# Side-chain replacements in a nanobody against a Salipiger DUF559 protein

The target was a DUF559 domain-containing protein from Salipiger.

Target sequence: MRQSFFQTYDARILRQVPTPAEAQLWQALRRRQLGGAKFRRQAPVGPWLLPFVCARARLAVVLYDDATVRAEAQEMHSGLRARGWRVLWLAEDAVCADPAGALTTIEEALNND

Starting nanobody, numbered sequentially along the chain like the target: QVQLQESGGGLVQAGGSLRLSCAASRSNYNFLLVNWYRQPPGMQRELVATINGADDTKYADSVKGRFTISRDRARNTVYLQMNSLKPEDTGVYYCNAILRPRFYPEQGEYWGQGTQVTVSS

Structure prediction before any mutation:
């Protein structure tokens, strides 16, 4: 079969742009800026790809919005908990409205082992 | 299961305009790549326009300058605005997309069922 247009455009074409909330949080989480914690973005944990994780603290920071399906979110939450992860949920619009407050919440979660 | 749903087709006079829409049936699926194809009567399906996750676009020469593909991220919908329509634009238009559910690494390719566009002279 002839190669399609898609086969000539690799992963660069298929990458997903971060949400505004994800972009804002990453600027403050990168390079150990928040309490010295190492965060990774778009990190695989079990069958999921999570926005932010700190492995040392076993903390997953997950963003939700109106498109988030509640039953699927609950299943993911339970699965992460079963795997020993603490899960912090932040609303996308709340992060955008008050980034400093969101970071305070994340820092408090880091400190509550 | 997630499905693609096209809308906006119909009958229009030459020189007229239509806007096609393509939406995913599940709100937590993201468009990574979207193509509009068309199939003229008795002909092979052909690529018309494409838009990727970074909003880069590409068009077939036969529609360049007349058609515009765009995305509304808030509605999670991709559009094909078709202006200055000609009888040769007649055909079934299909939305084809690479979708990935939020929080999962797996992606898949999906096709809509098609929407008829008829341009009368």
């Amino acid at each position: 079969m002839r190669q399609s247009f898609f086969q000539t455009y690799d992963a660069r074409i298929l990458r997903q742009v971060p949400t505004p909330a994800e972009a804002q949080l990453w600027q403050a989480l990168r390079r150990r800026q928040l309490g010295g914690a190492k965060f990774r973005r778009q990190a695989p944990v079990g069958p999921w790809l999570l926005p932010f994780v700190c492995a040392r603290a076993r903390l997953a920071v997950v963003l939700y919005d109106d498109a988030t399906v509640r039953a699927e979110a609950q299943e993911m939450h339970s699965g992460l908990r079963a795997r020993g992860w603490r899960v912090l949920w932040l609303a996308e619009d709340a992060v955008c409205a008050d980034p400093a407050g969101a970071l305070t919440t994340i820092e408090e979660a880091l400190n509550n082992d | 299961q997630v499905q693609l749903q096209e809308s906006g087709g119909g009958l229009v006079q030459a020189g007229g305009s239509l806007r096609l829409s393509c939406a995913a049936s599940r709100s937590n699926y993201n468009f990574l790549l979207v193509n509009w194809y068309r199939q003229p009567p008795g002909m092979q399906r052909e690529l018309v326009a494409t838009i990727n996750g970074a909003d880069d676009t590409k068009y077939a020469d036969s529609v360049k300058g007349r058609f515009t593909i765009s995305r509304d991220r808030a509605r999670n919908t991709v559009y094909l605005q078709m202006n200055s329509l000609k009888p040769e634009d007649t055909g079934v238009y299909y939305c084809n997309a690479i979708l990935r559910p939020r929080f999962y690494p797996e992606q898949g390719e999906y096709w809509g069922q098609g929407t008829q566009v008829t341009v009368s002279s």

All structures and binding outcomes here were computed, and none was checked by experiment.

## The CDR3 tip and the middle of CDR1

With F103L in place, predicted binding fell relative to the starting nanobody, which served as the first reference. The binder's F103, in CDR3, had rested against target P51, V62 and M76 while its backbone hydrogen-bonded to that of target L49. Leucine is also hydrophobic, but smaller and branched. The variant could not be placed reliably on the target, so the cause remained unclear.

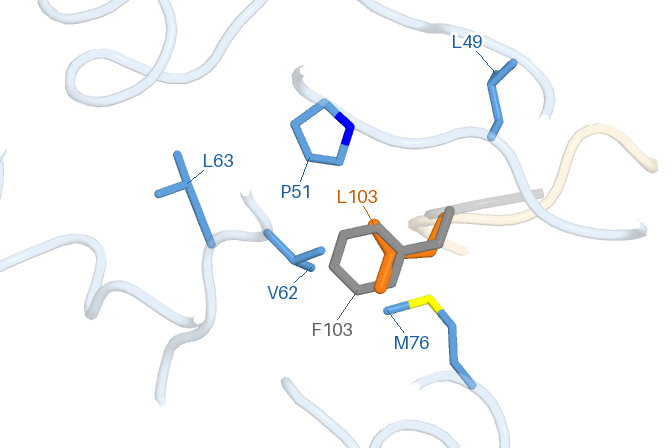
F103L near target L49, P51, V62 and M76, with the old side chain gray, the new one orange and target residues blue. Dashes in these pictures mark polar contacts in a single prediction; the text goes by what most predictions agree on, which may be fewer bonds.

The variant combining L32F and Y104I was predicted to bind the target much worse. In the reference, CDR1 residue L32 lay against target L14 and Q16, and CDR3 residue Y104 both leaned on target W48 and hydrogen-bonded to it. Phenylalanine added bulk at one site, while isoleucine removed a ring and a hydroxyl at the other. No dependable binding mode emerged, and the pair did not reveal which replacement was responsible.

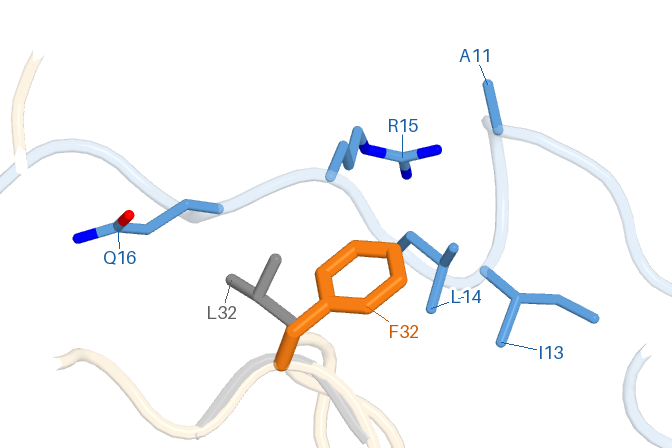
L32F overlaid on the reference pose, near target I13, L14, R15 and Q16.

Next came R102H, which tended to worsen modelled binding. The binder's R102 had formed salt bridges with an acidic cluster on the target, made up of E22, D65 and E92. Histidine, shorter and mostly uncharged, only rested against target A67. The neighboring F103 also traded target P51 for T68 and W89. The cluster probably needed the reach and positive charge of arginine.

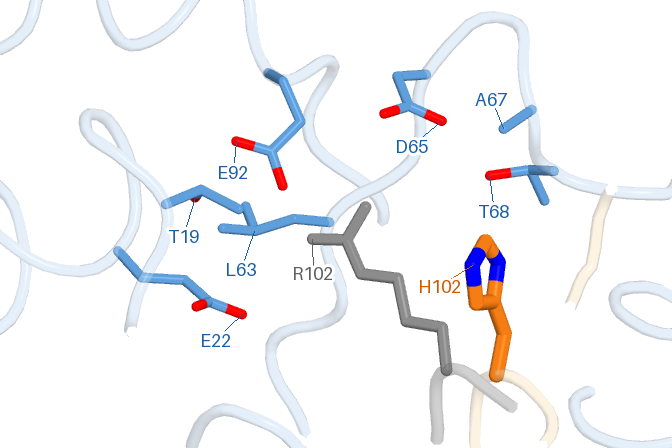
R102H with target E22, D65, A67 and E92.

Grafting F103Y onto the reference improved its predicted grip on the target. Tyrosine kept the backbone bond to target L49 and the contacts with V62 and M76, gave up P51, and added a hydrogen bond to the backbone of L63. Elsewhere, binder L47 came against target F5. A polar group may have suited this site, where exposed backbone bordered hydrophobic side chains. This variant became the reference.

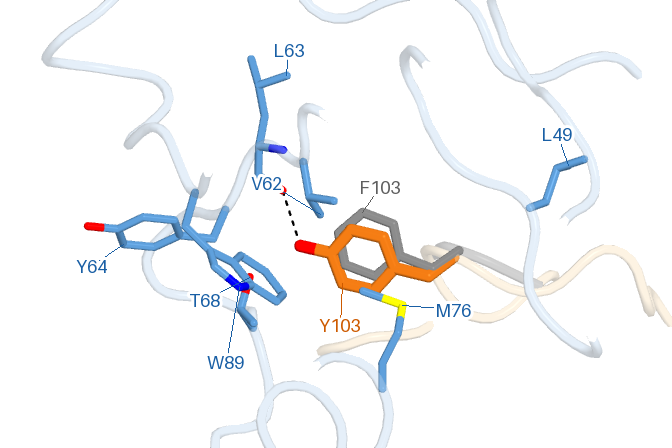
F103Y among target L49, V62, L63 and M76.

## The edge of CDR1, CDR2 and the CDR3 aromatics

R26K was neutral for predicted binding. The binder's R26, in CDR1, had formed a salt bridge with target E72, whereas lysine found no lasting partner despite carrying the same charge. Binder L33 picked up a contact with target Y9. The bridge may have been worth little, as is common for ion pairs exposed to water. The reference kept R26.

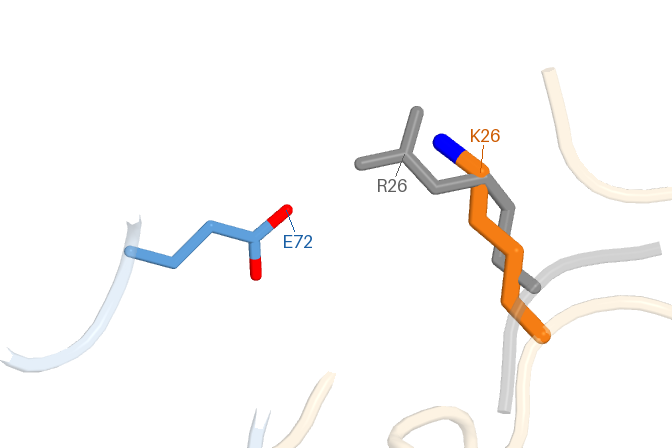
R26K beside target E72.

The computed binding outcome for Y103N, compared with the reference, was a wash. Asparagine lost the contacts with target V62 and L63, but still touched M76, kept the backbone pairing with L49 and made a further hydrogen bond to that backbone. A ring was therefore dispensable in this setting. Since asparagine and tyrosine both fared better than leucine, hydrogen bonding may have mattered more here than hydrophobic bulk. Y103 stayed.

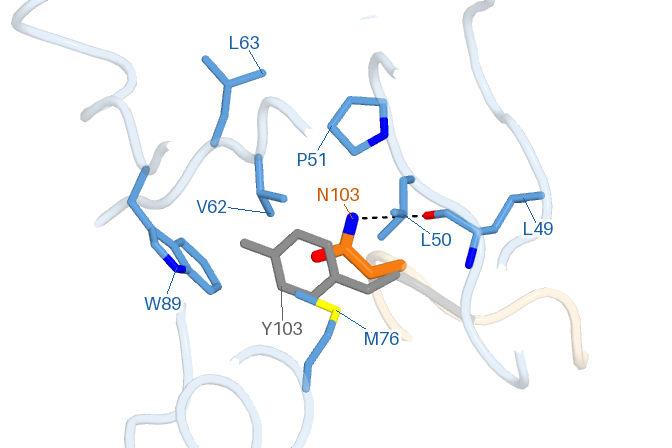
Y103N near target L49, V62, L63 and M76.

With T50D in place, predicted binding stayed level. The binder's T50, in CDR2, sat against target F5 and F6. Aspartate preserved that packing and added hydrogen bonds to target S4 and the backbone of F5. The cost of stripping water from a carboxylate may have cancelled their benefit, and the replacement was not kept.

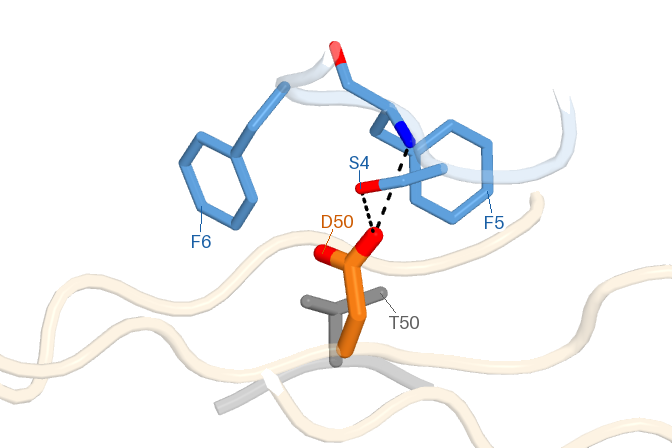
T50D against target S4, F5 and F6.

The Y104M variant was expected to bind the target far worse, and it had no trustworthy placement in the complex. Methionine offers neither the flat ring nor the hydroxyl of the tyrosine that had engaged target W48. Because this replacement came alone, it implicated binder position 104 directly, as the earlier pair could not.

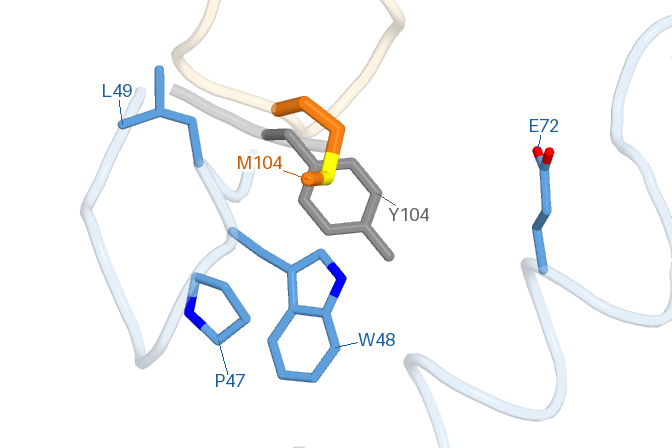
Y104M near target P47, W48 and L49.

## The flanks of the CDR3 tip and position 50

P101K and P105Q together tended to improve predicted binding. Binder P101 had made no persistent contact, while lysine lay along target E72 and formed a salt bridge with it. Binder P105 had touched only target L49. Glutamine spread across P44, P47, W48 and L49, hydrogen-bonded to the backbones of G46 and W48, and paired its own backbone with that of P47.

Other binder residues adjusted: Y103 exchanged its bond to target L63 for one to E22 and regained P51, while N28 took over from S27 against target A67. Replacing proline frees a backbone NH, which plausibly helped CDR3 fit this stretch of target backbone. Neither replacement was tested alone, so the credit belonged to the pair, and both entered the reference.

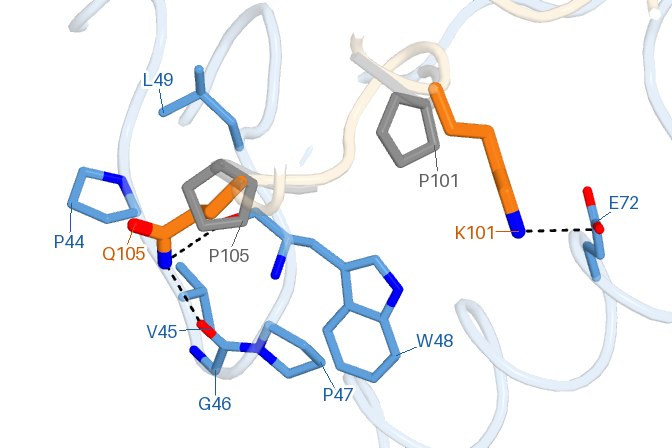
P101K and P105Q with target P44, G46, P47, W48, L49 and E72.

Introducing T50F and Y104R into the reference loosened its modelled grip. Binder T50 had no stable contact in this reference, and phenylalanine reached target F5 and T8. Arginine, however, only grazed target P47, W48 and E75, without tyrosine's hold on W48. Binder Y103 gained contacts with target L63 and M76, and N28 left A67. Losing Y104 was a plausible cause given the methionine result, although T50F may have contributed. Neither was kept.

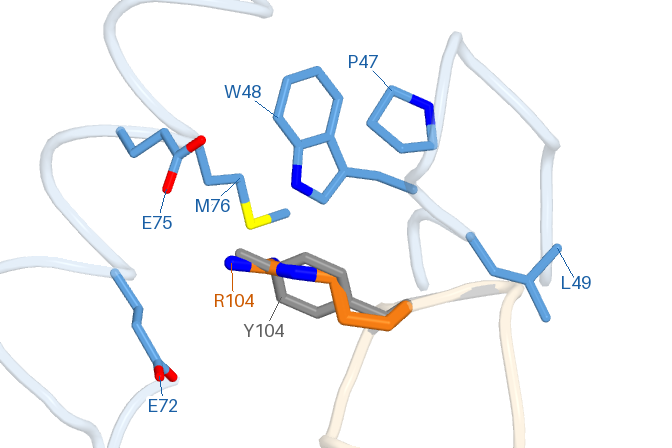
Y104R near target P47, W48 and E75.

G108N was favorable for predicted binding and was carried into the reference. Neither glycine nor asparagine at this CDR3 position made a sustained contact with the target, so the contacts did not explain the gain. Asparagine is less flexible than glycine and might have steadied the loop, but that was only a conjecture.

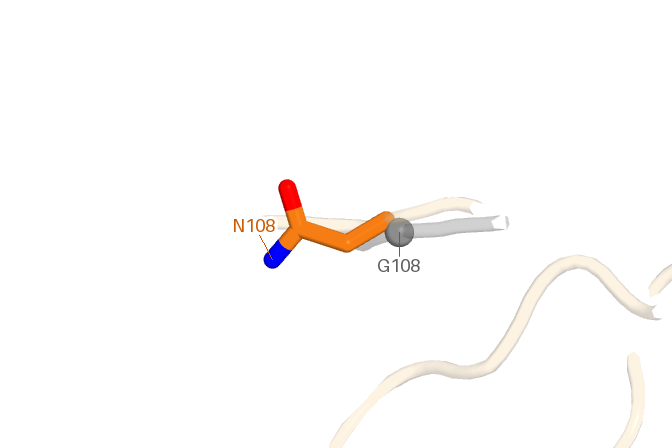
G108N, with no target residue close enough to be drawn.

## CDR1 and the far end of CDR2

Against this reference, the computed outcome for L33W was a loss of binding. Binder L33, in CDR1, had only brushed target S4, F6 and L14. Tryptophan settled against F6 and Y9, and binder N96, I98 and E109 also gained contact with F6. The large ring may have pushed the target's N-terminal segment into a less suitable position, but the added contacts gave no clear reason for the decline.

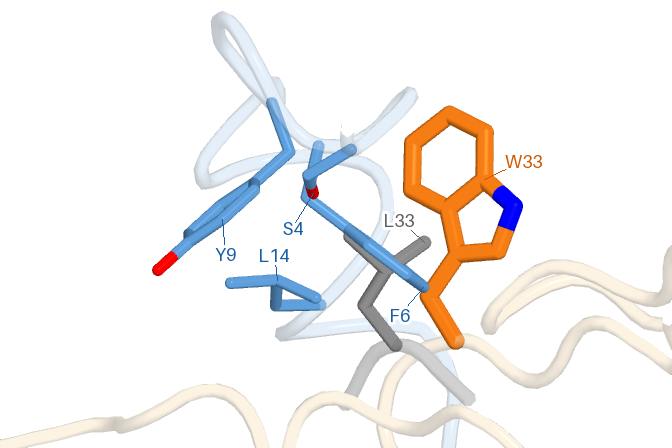
L33W among target S4, F6, Y9 and L14.

With S27K in place, expected binding held steady. Binder S27 only skimmed target A67, and lysine did the same. A long, charged side chain could probably point into solvent at this margin of the interface, at little cost and with little benefit. Serine was retained.

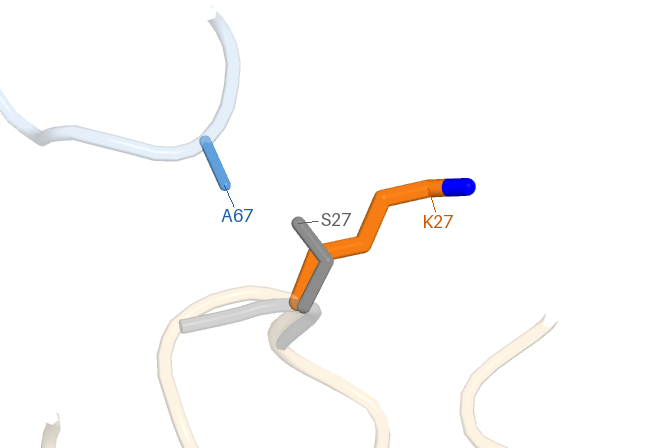
S27K beside target A67.

The N28V variant was predicted to bind the target worse. Binder N28 had touched target A67 and hydrogen-bonded to E72. Valine kept the A67 contact, but its side chain cannot form hydrogen bonds, and binder K101 also stopped lying against E72. This suggested that N28 and K101 worked together around that glutamate.

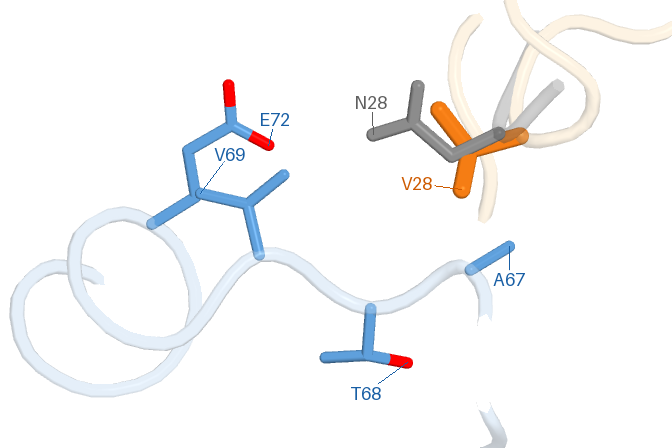
N28V near target A67, V69 and E72.

Y59S tended to leave modelled binding alone. At this CDR2 position, the binder's tyrosine and its serine replacement each made only glancing contact with target F5. The ring apparently contributed little to the interface, and the reference was left unchanged.

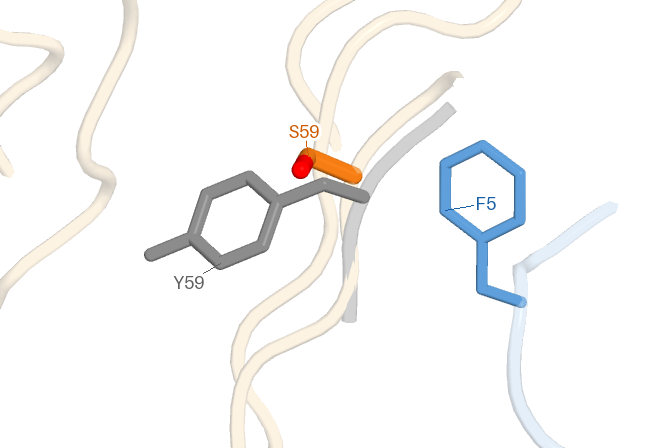
Y59S near target F5.

## CDR3 positions 103 and 104, and CDR1 position 27

Putting Y104S into the reference weakened its predicted hold on the target. Serine lost the packing and hydrogen bond with target W48 and only brushed P47 and L49. Next door, binder Y103 moved from target E22 toward M76 and the backbone of L63. A hydroxyl on so short a side chain was apparently no substitute for tyrosine, whose ring supplies both surface and reach.

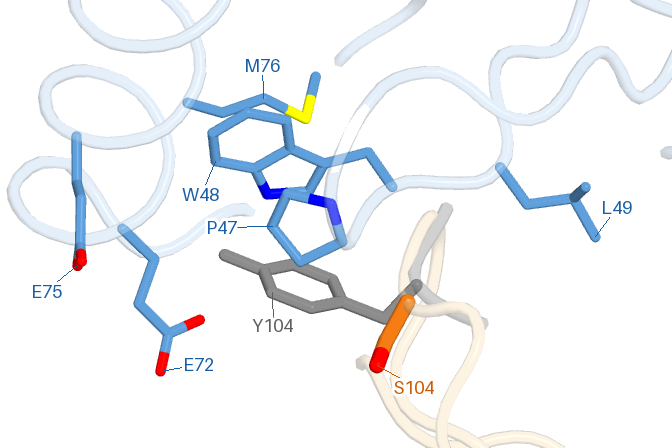
Y104S near target P47, W48 and L49.

S27I combined with Y103N was strongly unfavorable for predicted binding, and no reliable complex emerged. Binder S27 had been marginal at target A67, whereas Y103 had contacted target E22, P51, V62 and L63 and paired with the L49 backbone. Y103N had been tolerated earlier, but before CDR3 acquired K101, Q105 and N108. Tyrosine may have become more important in the altered loop, or the branched isoleucine may have disturbed CDR1. The pair could not separate these explanations.

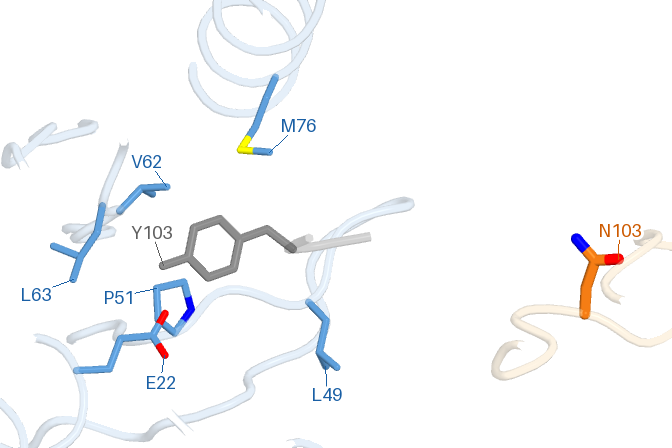
Y103N overlaid on the reference pose, near target E22, L49, P51, V62 and L63.

The predicted binding outcome for Y104M, now tested against the updated reference, was a loss. It was milder than before, and this time the complex could be modelled. Methionine made only light contact with target P47, W48 and L49, while binder Y103 again left E22 for L63 and M76. As with serine, the shift suggested that Y104 both held W48 and helped position its neighbor.

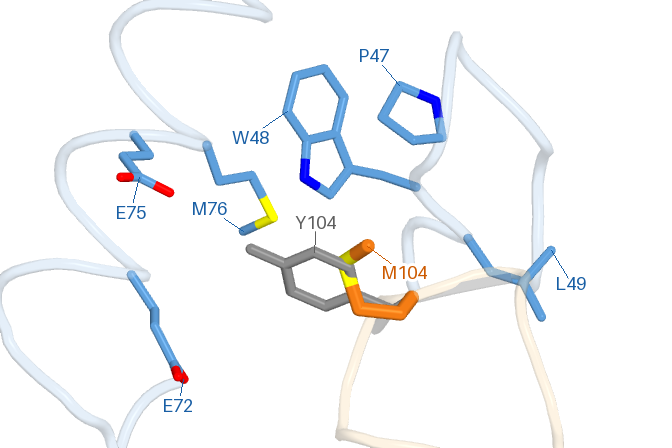
Y104M with target P47, W48 and L49 nearby.

## The interface as a whole

The best design carried P101K, F103Y, P105Q and G108N, all in CDR3. It was predicted to bind far better than the starting nanobody, and its interface was modelled with confidence.

Final sequence: QVQLQESGGGLVQAGGSLRLSCAASRSNYNFLLVNWYRQPPGMQRELVATINGADDTKYADSVKGRFTISRDRARNTVYLQMNSLKPEDTGVYYCNAILRKRYYQEQNEYWGQGTQVTVSS

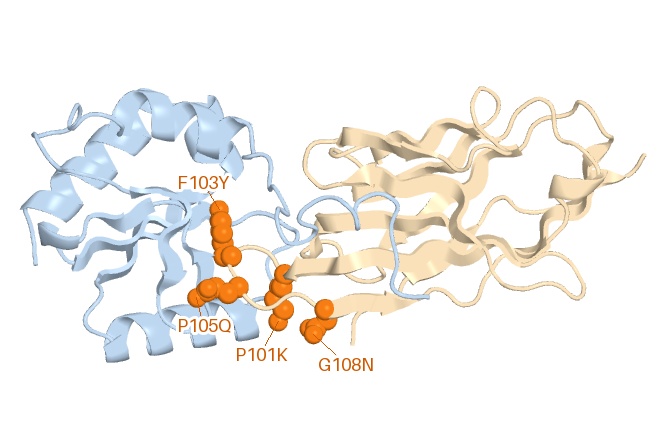
The final complex, with the target pale blue, the binder pale orange and side chains that differ from the start as orange spheres.

For this target, the predictions favored an interface carried by binder positions 101 to 105. They favored arginine at 102 for the target's acidic E22, D65 and E92, and tyrosine at 104 for W48. Position 103 did best with a hydrogen-bonding side chain and backbone pairing to target L49, with tyrosine the safer choice over asparagine. Lysine at 101, facing target E72, and glutamine at 105, along target P44 to L49, were favored as a pair over prolines. Outside that stretch, the models preferred N28 to valine beside target E72, and N108 to glycine for reasons the contacts left open.

In the final model, binder L47, T50, N52, D56 and K58 also gathered around the target's S4 to F6 segment, though neither the extra hydrogen bonds of D50 nor the extra bulk of W33 improved predicted binding there. Binder positions 26, 27 and 59 each tolerated a polar replacement without benefit. The predictions argued most clearly against giving up Y104 or R102, and also against leucine at 103, valine at 28 and tryptophan at 33.